Biochemist: The target here is cytochrome c from Vibrio, a heme protein that carries electrons, and the binder is a 66-residue minibinder. Here are the two chains.
Target sequence: MNKFAVLALLATPLWVFANDYEKQIDDRQAAFSHIEQELDSAKRLINGSKTDWVELKQHSELLKQYGLVLNDSFPAGSHTGSKAKEKIWDSPGKFDRLLRQMTMSFSDLEKASQRRDPTMANDAIESANSTCRNCHRSYRSRW
Starting binder sequence: MSERKKFRARVRRIRLLARLALFKAKEYVAATGDDSEAAKELISSMEAFISELQREYGPKPSRWAL

The two are predicted to dock like this:
Amino acid sequence: MNKFAVLALLATPLWVFANDYEKQIDDRQAAFSHIEQELDSAKRLINGSKTDWVELKQHSELLKQYGLVLNDSFPAGSHTGSKAKEKIWDSPGKFDRLLRQMTMSFSDLEKASQRRDPTMANDAIESANSTCRNCHRSYRSRW
Amino acid sequence: MSERKKFRARVRRIRLLARLALFKAKEYVAATGDDSEAAKELISSMEAFISELQREYGPKPSRWAL
Repeated sequence: MNKFAVLALLATPLWVFANDYEKQIDDRQAAFSHIEQELDSAKRLINGSKTDWVELKQHSELLKQYGLVLNDSFPAGSHTGSKAKEKIWDSPGKFDRLLRQMTMSFSDLEKASQRRDPTMANDAIESANSTCRNCHRSYRSRW
Repeated sequence: MSERKKFRARVRRIRLLARLALFKAKEYVAATGDDSEAAKELISSMEAFISELQREYGPKPSRWAL
């Protein structure tokens, strides 16, 4: 290898090695906190026929946005420095299915808002909360 | 009657609307293909504002956090 190739190799690994996943870990942890808070806020809005359906729909839109953040926040190797168990990446189909179930619940909440159906809205919020609890139990380190 | 409860509800509403506005701005820029410096500065300024809102009033770490 010539001198320029050696210099390029030394510079590249140092830059890539630093700060690989701190941002992605911060992003997913923030997204889960936002989802929890938004589901709680959405639940408080539901008041039978007197529900603010416009605001409830706005909560569902934001929940869907955080779901998209989560889709991009689990690069392989990012369990280090976080509460995520490595098995997320060992059997990714199961984790992906739980994320999909959660985001489907957000879409169901949007449909409930459009239909002005408070029972459907409560069911969607409970489904989302149940999915989050299942994901936490399966993939969050107790440590 | 609690002023703290009214304040917290207002902050939650402001954070909701700010996040939705950023999402809508990004959708508009993408749909129009606007890559001007003005569009980039708008998005960057909104992201900075939301970052400050998150730091000051953002949710605590979730028990669901991974």
How does the starting design sit, and how far can we trust the picture?

Structural biologist: Helix 1 of the binder lies along the target's helices. Its Leu16, Arg19 and Phe23 touch a stretch that includes the target's Gln58, His59, Leu62 and Gln65, while its Arg13 pairs with the target's Glu55. From helix 2, the binder's Gln54 reaches the target's His34. The C-terminal tail ends in Leu66, which sits among the target's Phe32, Phe74, Phe95 and Tyr139. As for trust, both the structures and the verdicts on binding are computed, the verdicts from how a structure prediction model scored each interface. Nothing here is measured, so real binding is unknown.

Biochemist: The starting design is our first parent. The first trial combines Arg15→His and Leu16→His in helix 1 with Pro59→His in the loop before the tail. Better, worse or tie?

Structural biologist: Tie, as predicted, so the parent stays. In the parent, Arg15 hydrogen-bonds to the target's Gln37, Leu16 packs against Gln58, His59 and Leu62, and Pro59 rests on Ser33, His34 and Gln37. His15 and His59 of the binder lose nearly all of that. His16 keeps the target's His59 and Leu62 and adds a hydrogen bond to Glu38. Perhaps that new polar contact offsets some of the losses, but three mutations together can't be separated.

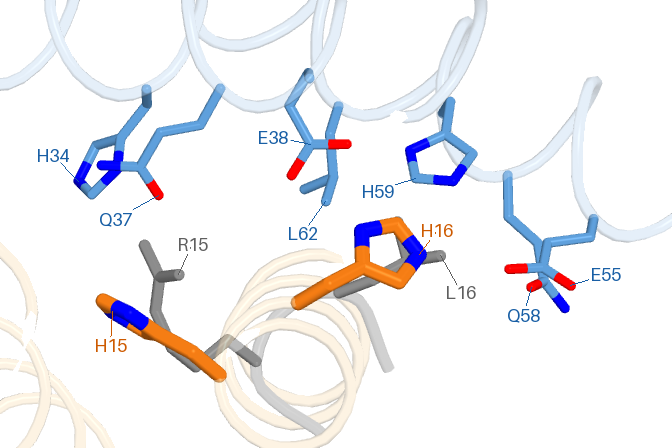
The Arg15→His and Leu16→His mutations, with the old side chains in gray, the new ones in orange and target residues in blue, including Gln37, Glu38, His59 and Leu62. Throughout, dashed lines are the polar contacts of just the one model drawn; only those that persist from model to model count as bonds in the text.

Biochemist: Next is Arg63→Tyr, in the tail. Gain, loss or neutral with respect to binding?

Structural biologist: Neutral by prediction, and the parent is unchanged. Arg63 forms a salt bridge with the target's Glu36, and its backbone hydrogen-bonds to His136. Tyr63 has no charge to pair with Glu36, and its backbone bonds to the target's Arg140 instead. The binder's Ser62 also loses Phe32. The salt bridge may therefore be worth little in this model.

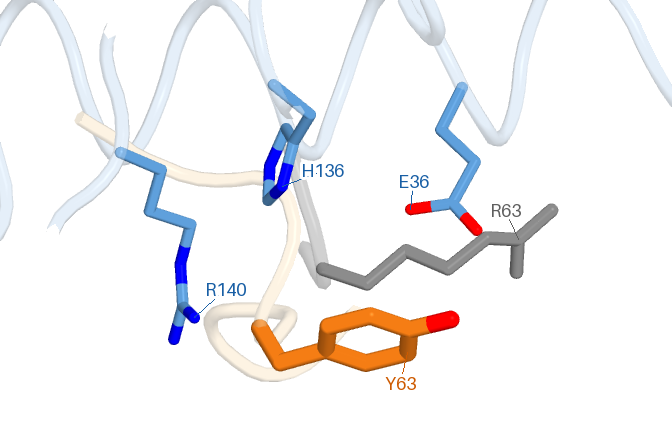
The Arg63→Tyr mutation beside the target's Glu36, His136 and Arg140.

Biochemist: Now three tail mutations at once: Arg63→His, Ala65→Val and Leu66→Asn. Do they improve or worsen binding to the target?

Structural biologist: They worsen it, the model predicts, so we keep the parent. It offers no reliable placement for the variant, so there are no new contacts to compare. What is at stake is clear from the parent: Arg63's salt bridge, Ala65's contacts with the target's Gln29 and Arg140, and Leu66's place among the aromatic residues. Polar Asn looks ill-suited to that nonpolar pocket, though the trial can't single it out.

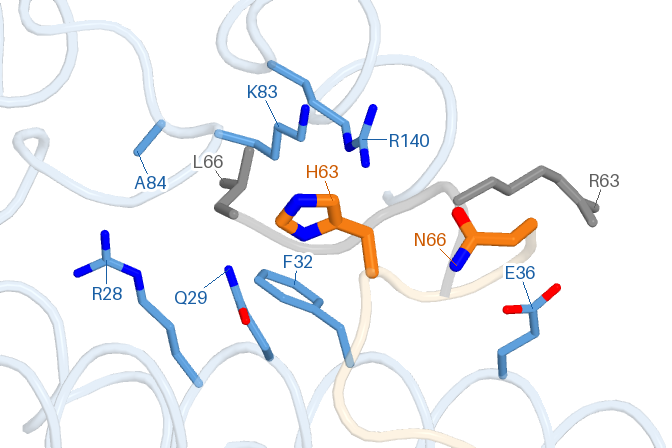
The Arg63→His and Leu66→Asn mutations laid onto the earlier design's pose, near the target's Phe32, Glu36, Ala84 and Arg140.

Biochemist: Leu66→Val changes the same tail residue alone. Should I prioritize it when choosing which binders to make?

Structural biologist: No particular reason to; predicted binding is about the same, and the parent stands. Val66 still packs on the target's Phe32, Phe74, Ala84 and Arg140, but gives up Phe95, Tyr139 and a backbone hydrogen bond to Ser82. Nearby, the binder's Arg63 loses its salt bridge, while Trp64 gains backbone bonds to the target's His136 and Arg140. Val is smaller but still nonpolar, which probably explains why the pocket tolerates it.

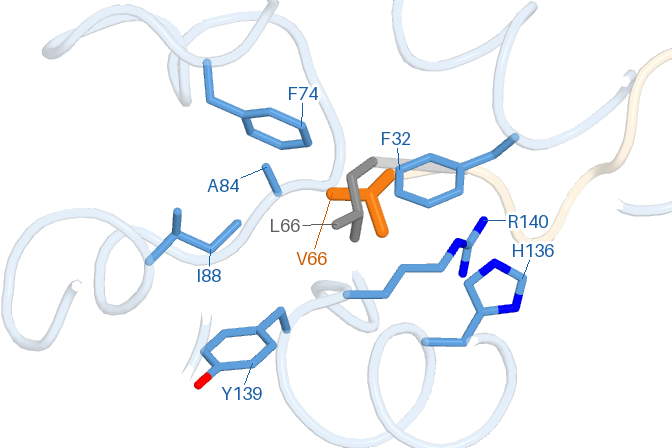
The Leu66→Val mutation among the target's Phe32, Phe74, Ala84 and Tyr139.

Biochemist: The next trial joins Leu20→Gly in helix 1 with Lys60→Asn and Ser62→Leu in the loop. Better, worse or tie?

Structural biologist: Worse, on the model's reckoning, and the parent remains. Again the variant has no dependable pose. In the parent, Leu20 packs on the target's Gln58, Lys60 only grazes Ser33, and Ser62 touches Phe32 and Ser33 and hydrogen-bonds to Glu36. Gly removes a nonpolar side chain and Leu can't replace Ser's hydrogen bond, so either could contribute. The trial doesn't say which does.

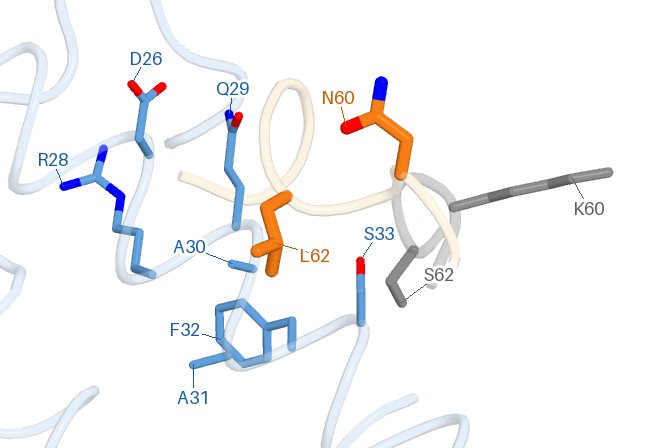
The Lys60→Asn and Ser62→Leu mutations laid onto the earlier design's pose, near the target's Arg28, Phe32 and Ser33.

Biochemist: Arg19→Ser is a single change in the middle of helix 1. Gain, loss or neutral?

Structural biologist: Gain, and a large one by prediction; this variant becomes the new parent. Arg19 packs on the target's Leu62 and hydrogen-bonds to Tyr66. Ser19 keeps Leu62 and drops the bond. Elsewhere, the binder's Phe23 now reaches the target's Val69, and Gln54 hydrogen-bonds to Ser33 and Gln37. A small, uncharged residue may suit the space beside Leu62 better than a long, charged one, though these contacts hardly account for so large a gain.

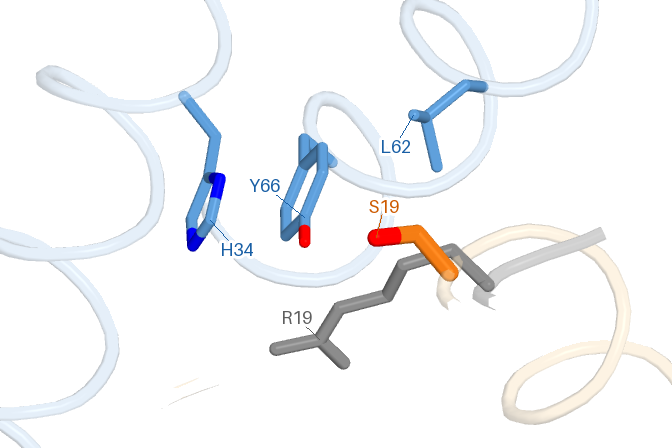
The Arg19→Ser mutation near the target's His34, Leu62 and Tyr66.

Biochemist: On that new parent, Phe23→Met, one helical turn further along. Does it improve or worsen binding?

Structural biologist: It worsens it, and by a wide margin in the predictions, so the parent stays. Phe23 packs on the target's Leu62, Gln65, Tyr66 and Val69. Met23 holds only Gln65 and adds Glu61. The binder's Leu20 and Glu27 each lose a contact too. Met is also nonpolar, so the likely difference is Phe's broad aromatic ring.

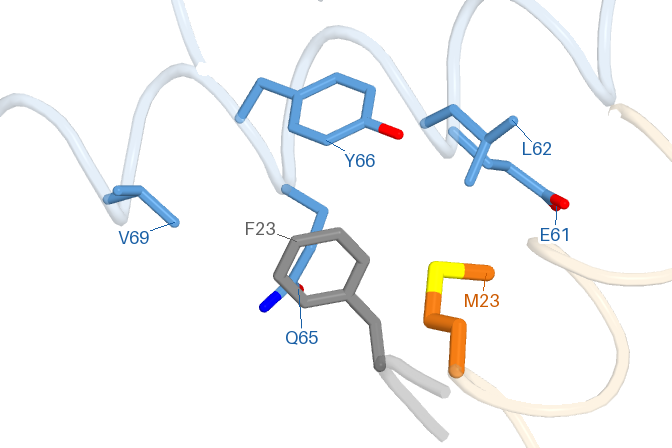
The Phe23→Met mutation near the target's Glu61, Leu62, Tyr66 and Val69.

Biochemist: Back in the tail, Ser62→Pro. Should I prioritize it?

Structural biologist: No, deprioritize it; predicted binding falls, and the parent is kept. Ser62 packs on the target's Phe32 and Ser33 and hydrogen-bonds to Glu36. Pro62 retains only Ser33. The next three binder residues suffer as well: Arg63 and Ala65 lose backbone bonds to His136 and Arg140, and Trp64 loses Glu36. Pro has no hydroxyl and is rigid, which plausibly disturbs the tail.

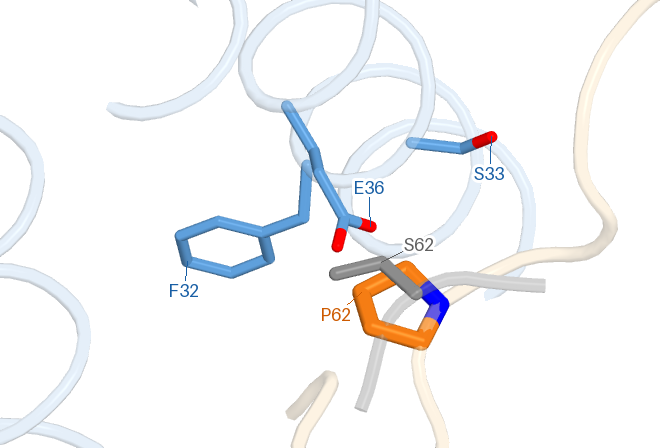
The Ser62→Pro mutation near the target's Phe32, Ser33 and Glu36.

Biochemist: Ser19→Thr revisits the helix 1 position that is now Ser. Better, worse or tie?

Structural biologist: Tie, according to the model, so Ser19 stays in the parent. Thr19 packs on the target's Leu62 just as Ser19 does. Around it, the binder's Pro59 gains Ser33 and His34, while Phe23 loses Val69 and Gln54 loses its bond to Ser33. Both residues are small and uncharged, which may be what matters here.

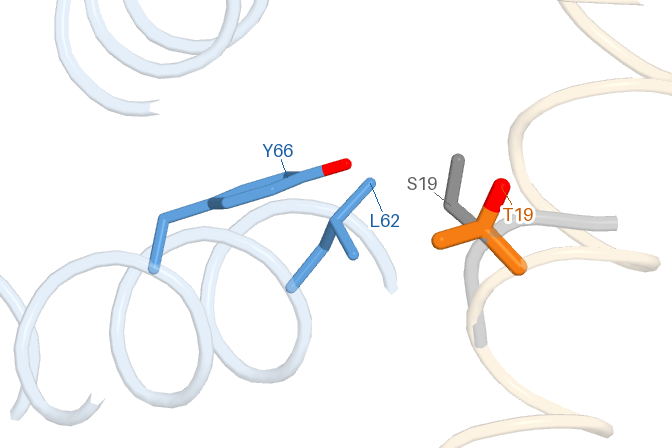
The Ser19→Thr mutation near the target's Leu62 and Tyr66.

Biochemist: Leu17→Lys, also in helix 1. Gain, loss or neutral?

Structural biologist: Gain, as computed, and the variant becomes the parent. Leu17 has only a marginal contact with the target's Gln58, whereas Lys17 hydrogen-bonds to it. The binder's Arg12 now packs on the target's Ser41 and Arg44, and Arg15 bonds to Ser41, although Leu20, Glu27 and Gln54 each lose a contact. A polar side chain probably suits polar Gln58 better than Leu does.

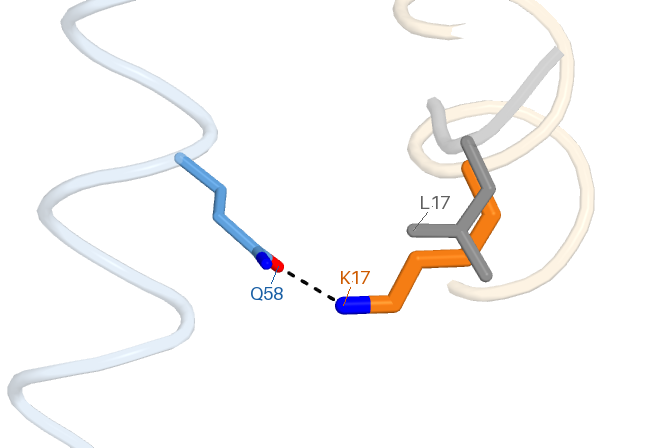
The Leu17→Lys mutation beside the target's Gln58.

Biochemist: Three more together: Glu27→Asn in helix 1, Ser51→Arg in helix 2 and Pro59→Arg in the loop. Do they improve or worsen binding?

Structural biologist: They improve it, the predictions say, and the triple variant is the new parent. Glu27 and Ser51 have no lasting target contact; Asn27 merely grazes the target's Gln65, and Arg51 touches nothing. Pro59 packs on the target's Gln37, and Arg59 keeps that while its backbone adds a hydrogen bond to the same residue. Pro's backbone is limited in hydrogen bonding, so replacing it may help, but the trial can't assign the credit.

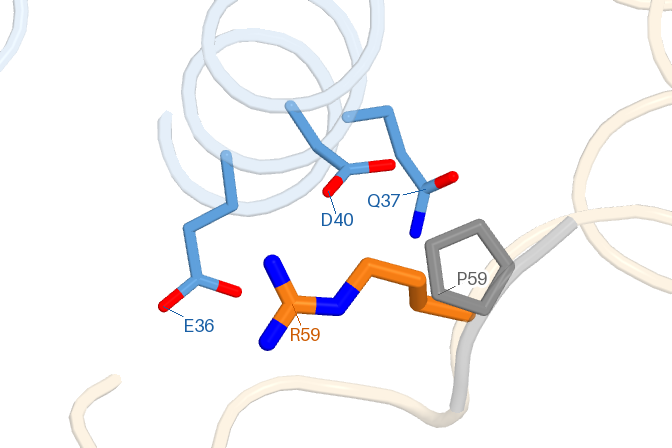
The Pro59→Arg mutation near the target's Glu36, Gln37 and Asp40.

Biochemist: Now Gln54→Asp and Arg55→Lys in helix 2, with Lys60→Arg in the loop. Should I prioritize this set?

Structural biologist: No, leave it low on the list; binding is predicted to fall, and the parent holds. Gln54 hydrogen-bonds to the target's Ser33 and His34 and packs on both and on Gln37. Asp54 keeps only a faint touch on His34. Lys55 makes no contact, as Arg55 made none, and Arg60 just grazes Ser33. Asp's shorter side chain probably reaches less, although the three mutations aren't separated.

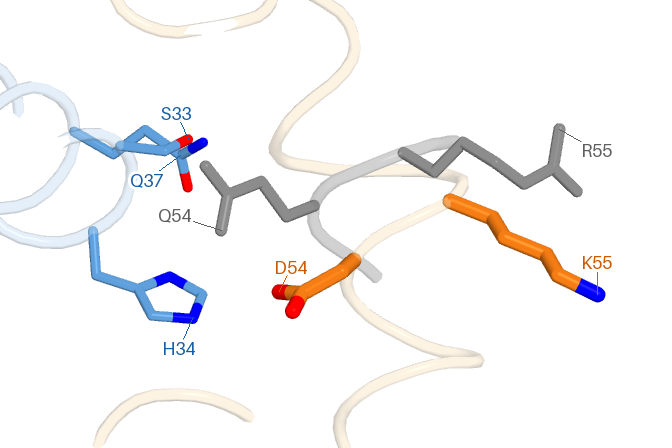
The Gln54→Asp and Arg55→Lys mutations near the target's Ser33, His34 and Gln37.

Biochemist: Leu16→Phe, alone, in helix 1. Better, worse or tie?

Structural biologist: Worse, and far worse in the model's estimate; the parent stays. Oddly, Phe16 packs on the same target residues as Leu16: Glu55, Gln58, His59 and Leu62. The losses are beside it, where the binder's Arg12 leaves Ser41 and Arg44, and Arg13 no longer packs on Glu55. Phe may be too bulky for this spot, but the contacts don't fully explain the size of the drop.

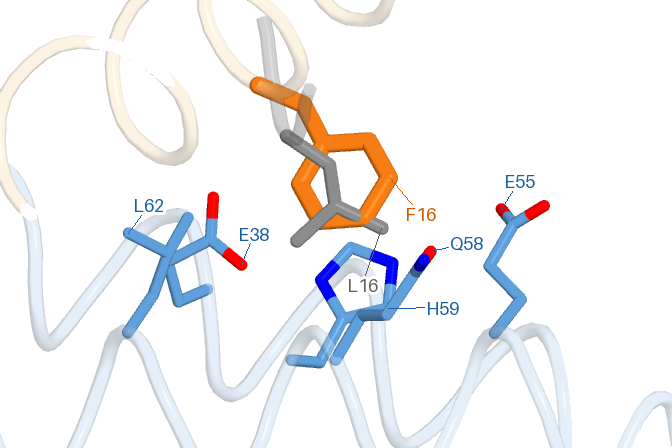
The Leu16→Phe mutation near the target's Glu55, Gln58, His59 and Leu62.

Biochemist: Ser44→Ala, in helix 2. Gain, loss or neutral?

Structural biologist: Neutral, by prediction, with no change of parent. Neither Ser44 nor Ala44 has a lasting contact with the target, so a small swap here would be expected to matter little.

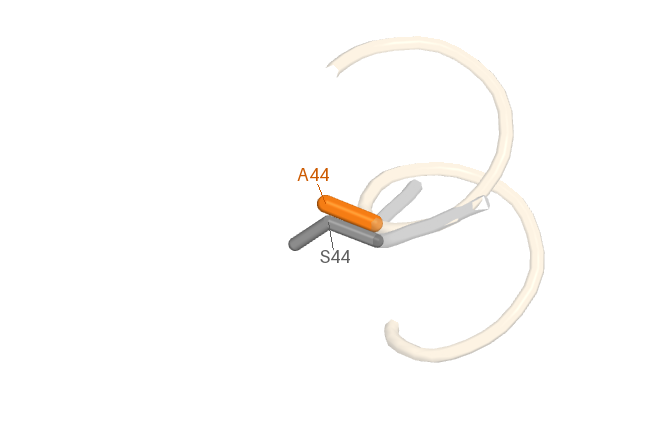
The Ser44→Ala mutation, with no target residue close enough to be drawn.

Biochemist: Leu16→Phe returns, this time with Lys5→Glu in helix 1 and Pro61→Asn in the loop. Does the set improve or worsen binding?

Structural biologist: It worsens it greatly, the model predicts, so the parent is retained. Positions 5 and 61 touch nothing on the target before or after. Phe16 again keeps Leu16's contacts, while the binder's Arg12 and Arg13 lose the same packing as before. Since Phe16 alone is predicted to do great harm, it is the likeliest cause, though small effects from the other two can't be excluded.

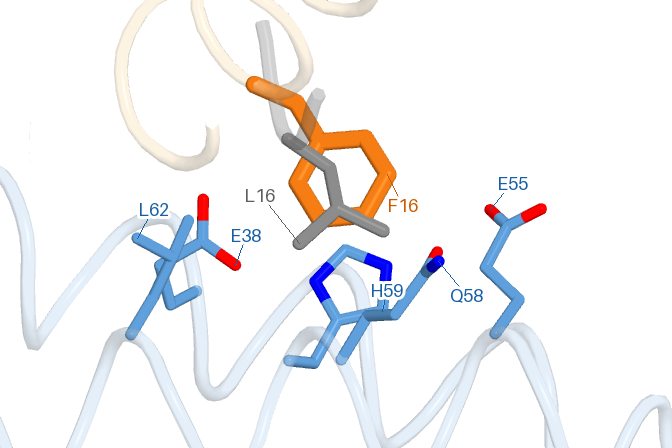
The Leu16→Phe mutation, from the set with Lys5→Glu and Pro61→Asn, near the target's Glu55, Gln58, His59 and Leu62.

Biochemist: And Leu20→Thr with Phe23→Leu in helix 1, plus Leu66→Lys at the end of the tail. Should I prioritize that?

Structural biologist: No, put it aside; predicted binding falls steeply, and the parent stands. The whole pose shifts. Thr20 only grazes the target where Leu20 packed on Gln58 and Leu62. Leu23 keeps Gln65 and Tyr66 but loses Leu62 and Val69. Lys66 has no lasting contact, so the tail's entire nonpolar anchor is gone. New salt bridges from the binder's Arg12 and Arg13 to the target's Glu55 and Asp52 don't make up for it. A charged Lys probably suits that aromatic pocket poorly, but the shares of blame are unknown.

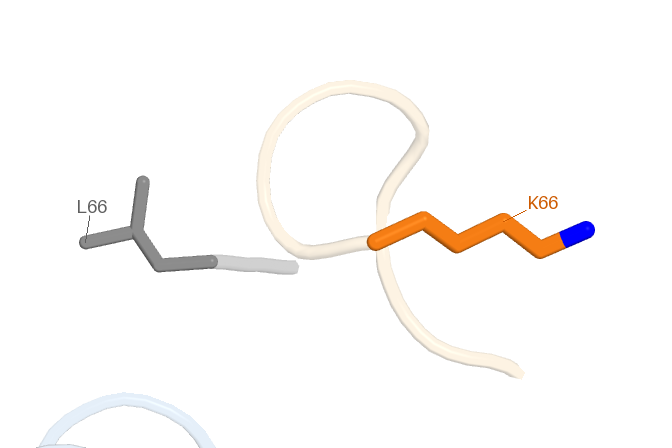
The Leu66→Lys mutation, with the old binder laid onto the new pose and no target residue close enough to be drawn.

Biochemist: So which design is the overall best?

Structural biologist: The current parent, which carries Leu17→Lys, Arg19→Ser, Glu27→Asn, Ser51→Arg and Pro59→Arg. It is predicted to bind far better than the starting design.
Final binder sequence: MSERKKFRARVRRIRLKASLALFKAKNYVAATGDDSEAAKELISSMEAFIRELQREYGRKPSRWAL

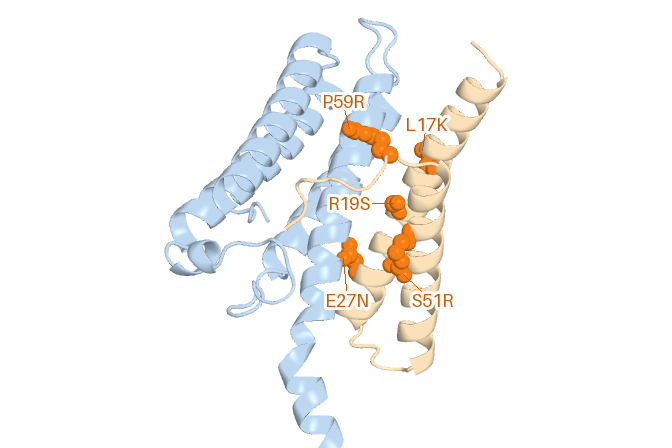
The whole final complex, with the target in pale blue, the binder in pale orange and the side chains that differ from the start as orange spheres.

Biochemist: What does this target want from a binder, then?

Structural biologist: The predictions favor a nonpolar face on helix 1. Keep Phe at 23, since Met costs a great deal and Leu appears only in a losing set. Keep Leu at 16: Phe is heavily penalized, while His was tolerated once, in a mixed set. Leu20 looks worth keeping, though Gly and Thr were tried only in combinations. At 19, beside the target's Leu62, choose small and uncharged Ser or Thr over Arg. At 17, Lys suits the target's Gln58.

In the tail, residue 66 should be nonpolar to fill the pocket around the target's Phe32 and Phe74. Leu and Val score alike, while Asn and Lys occur only in losing sets. Ser fits at 62, and Pro is best avoided. Position 63 can lose its charge without predicted cost, at least as Tyr. Gln54 appears valuable for its bonds to the target's Ser33 and His34, and Arg59 is promising, but both rest on combined mutations. Position 44, away from the interface, looks free to vary between Ser and Ala.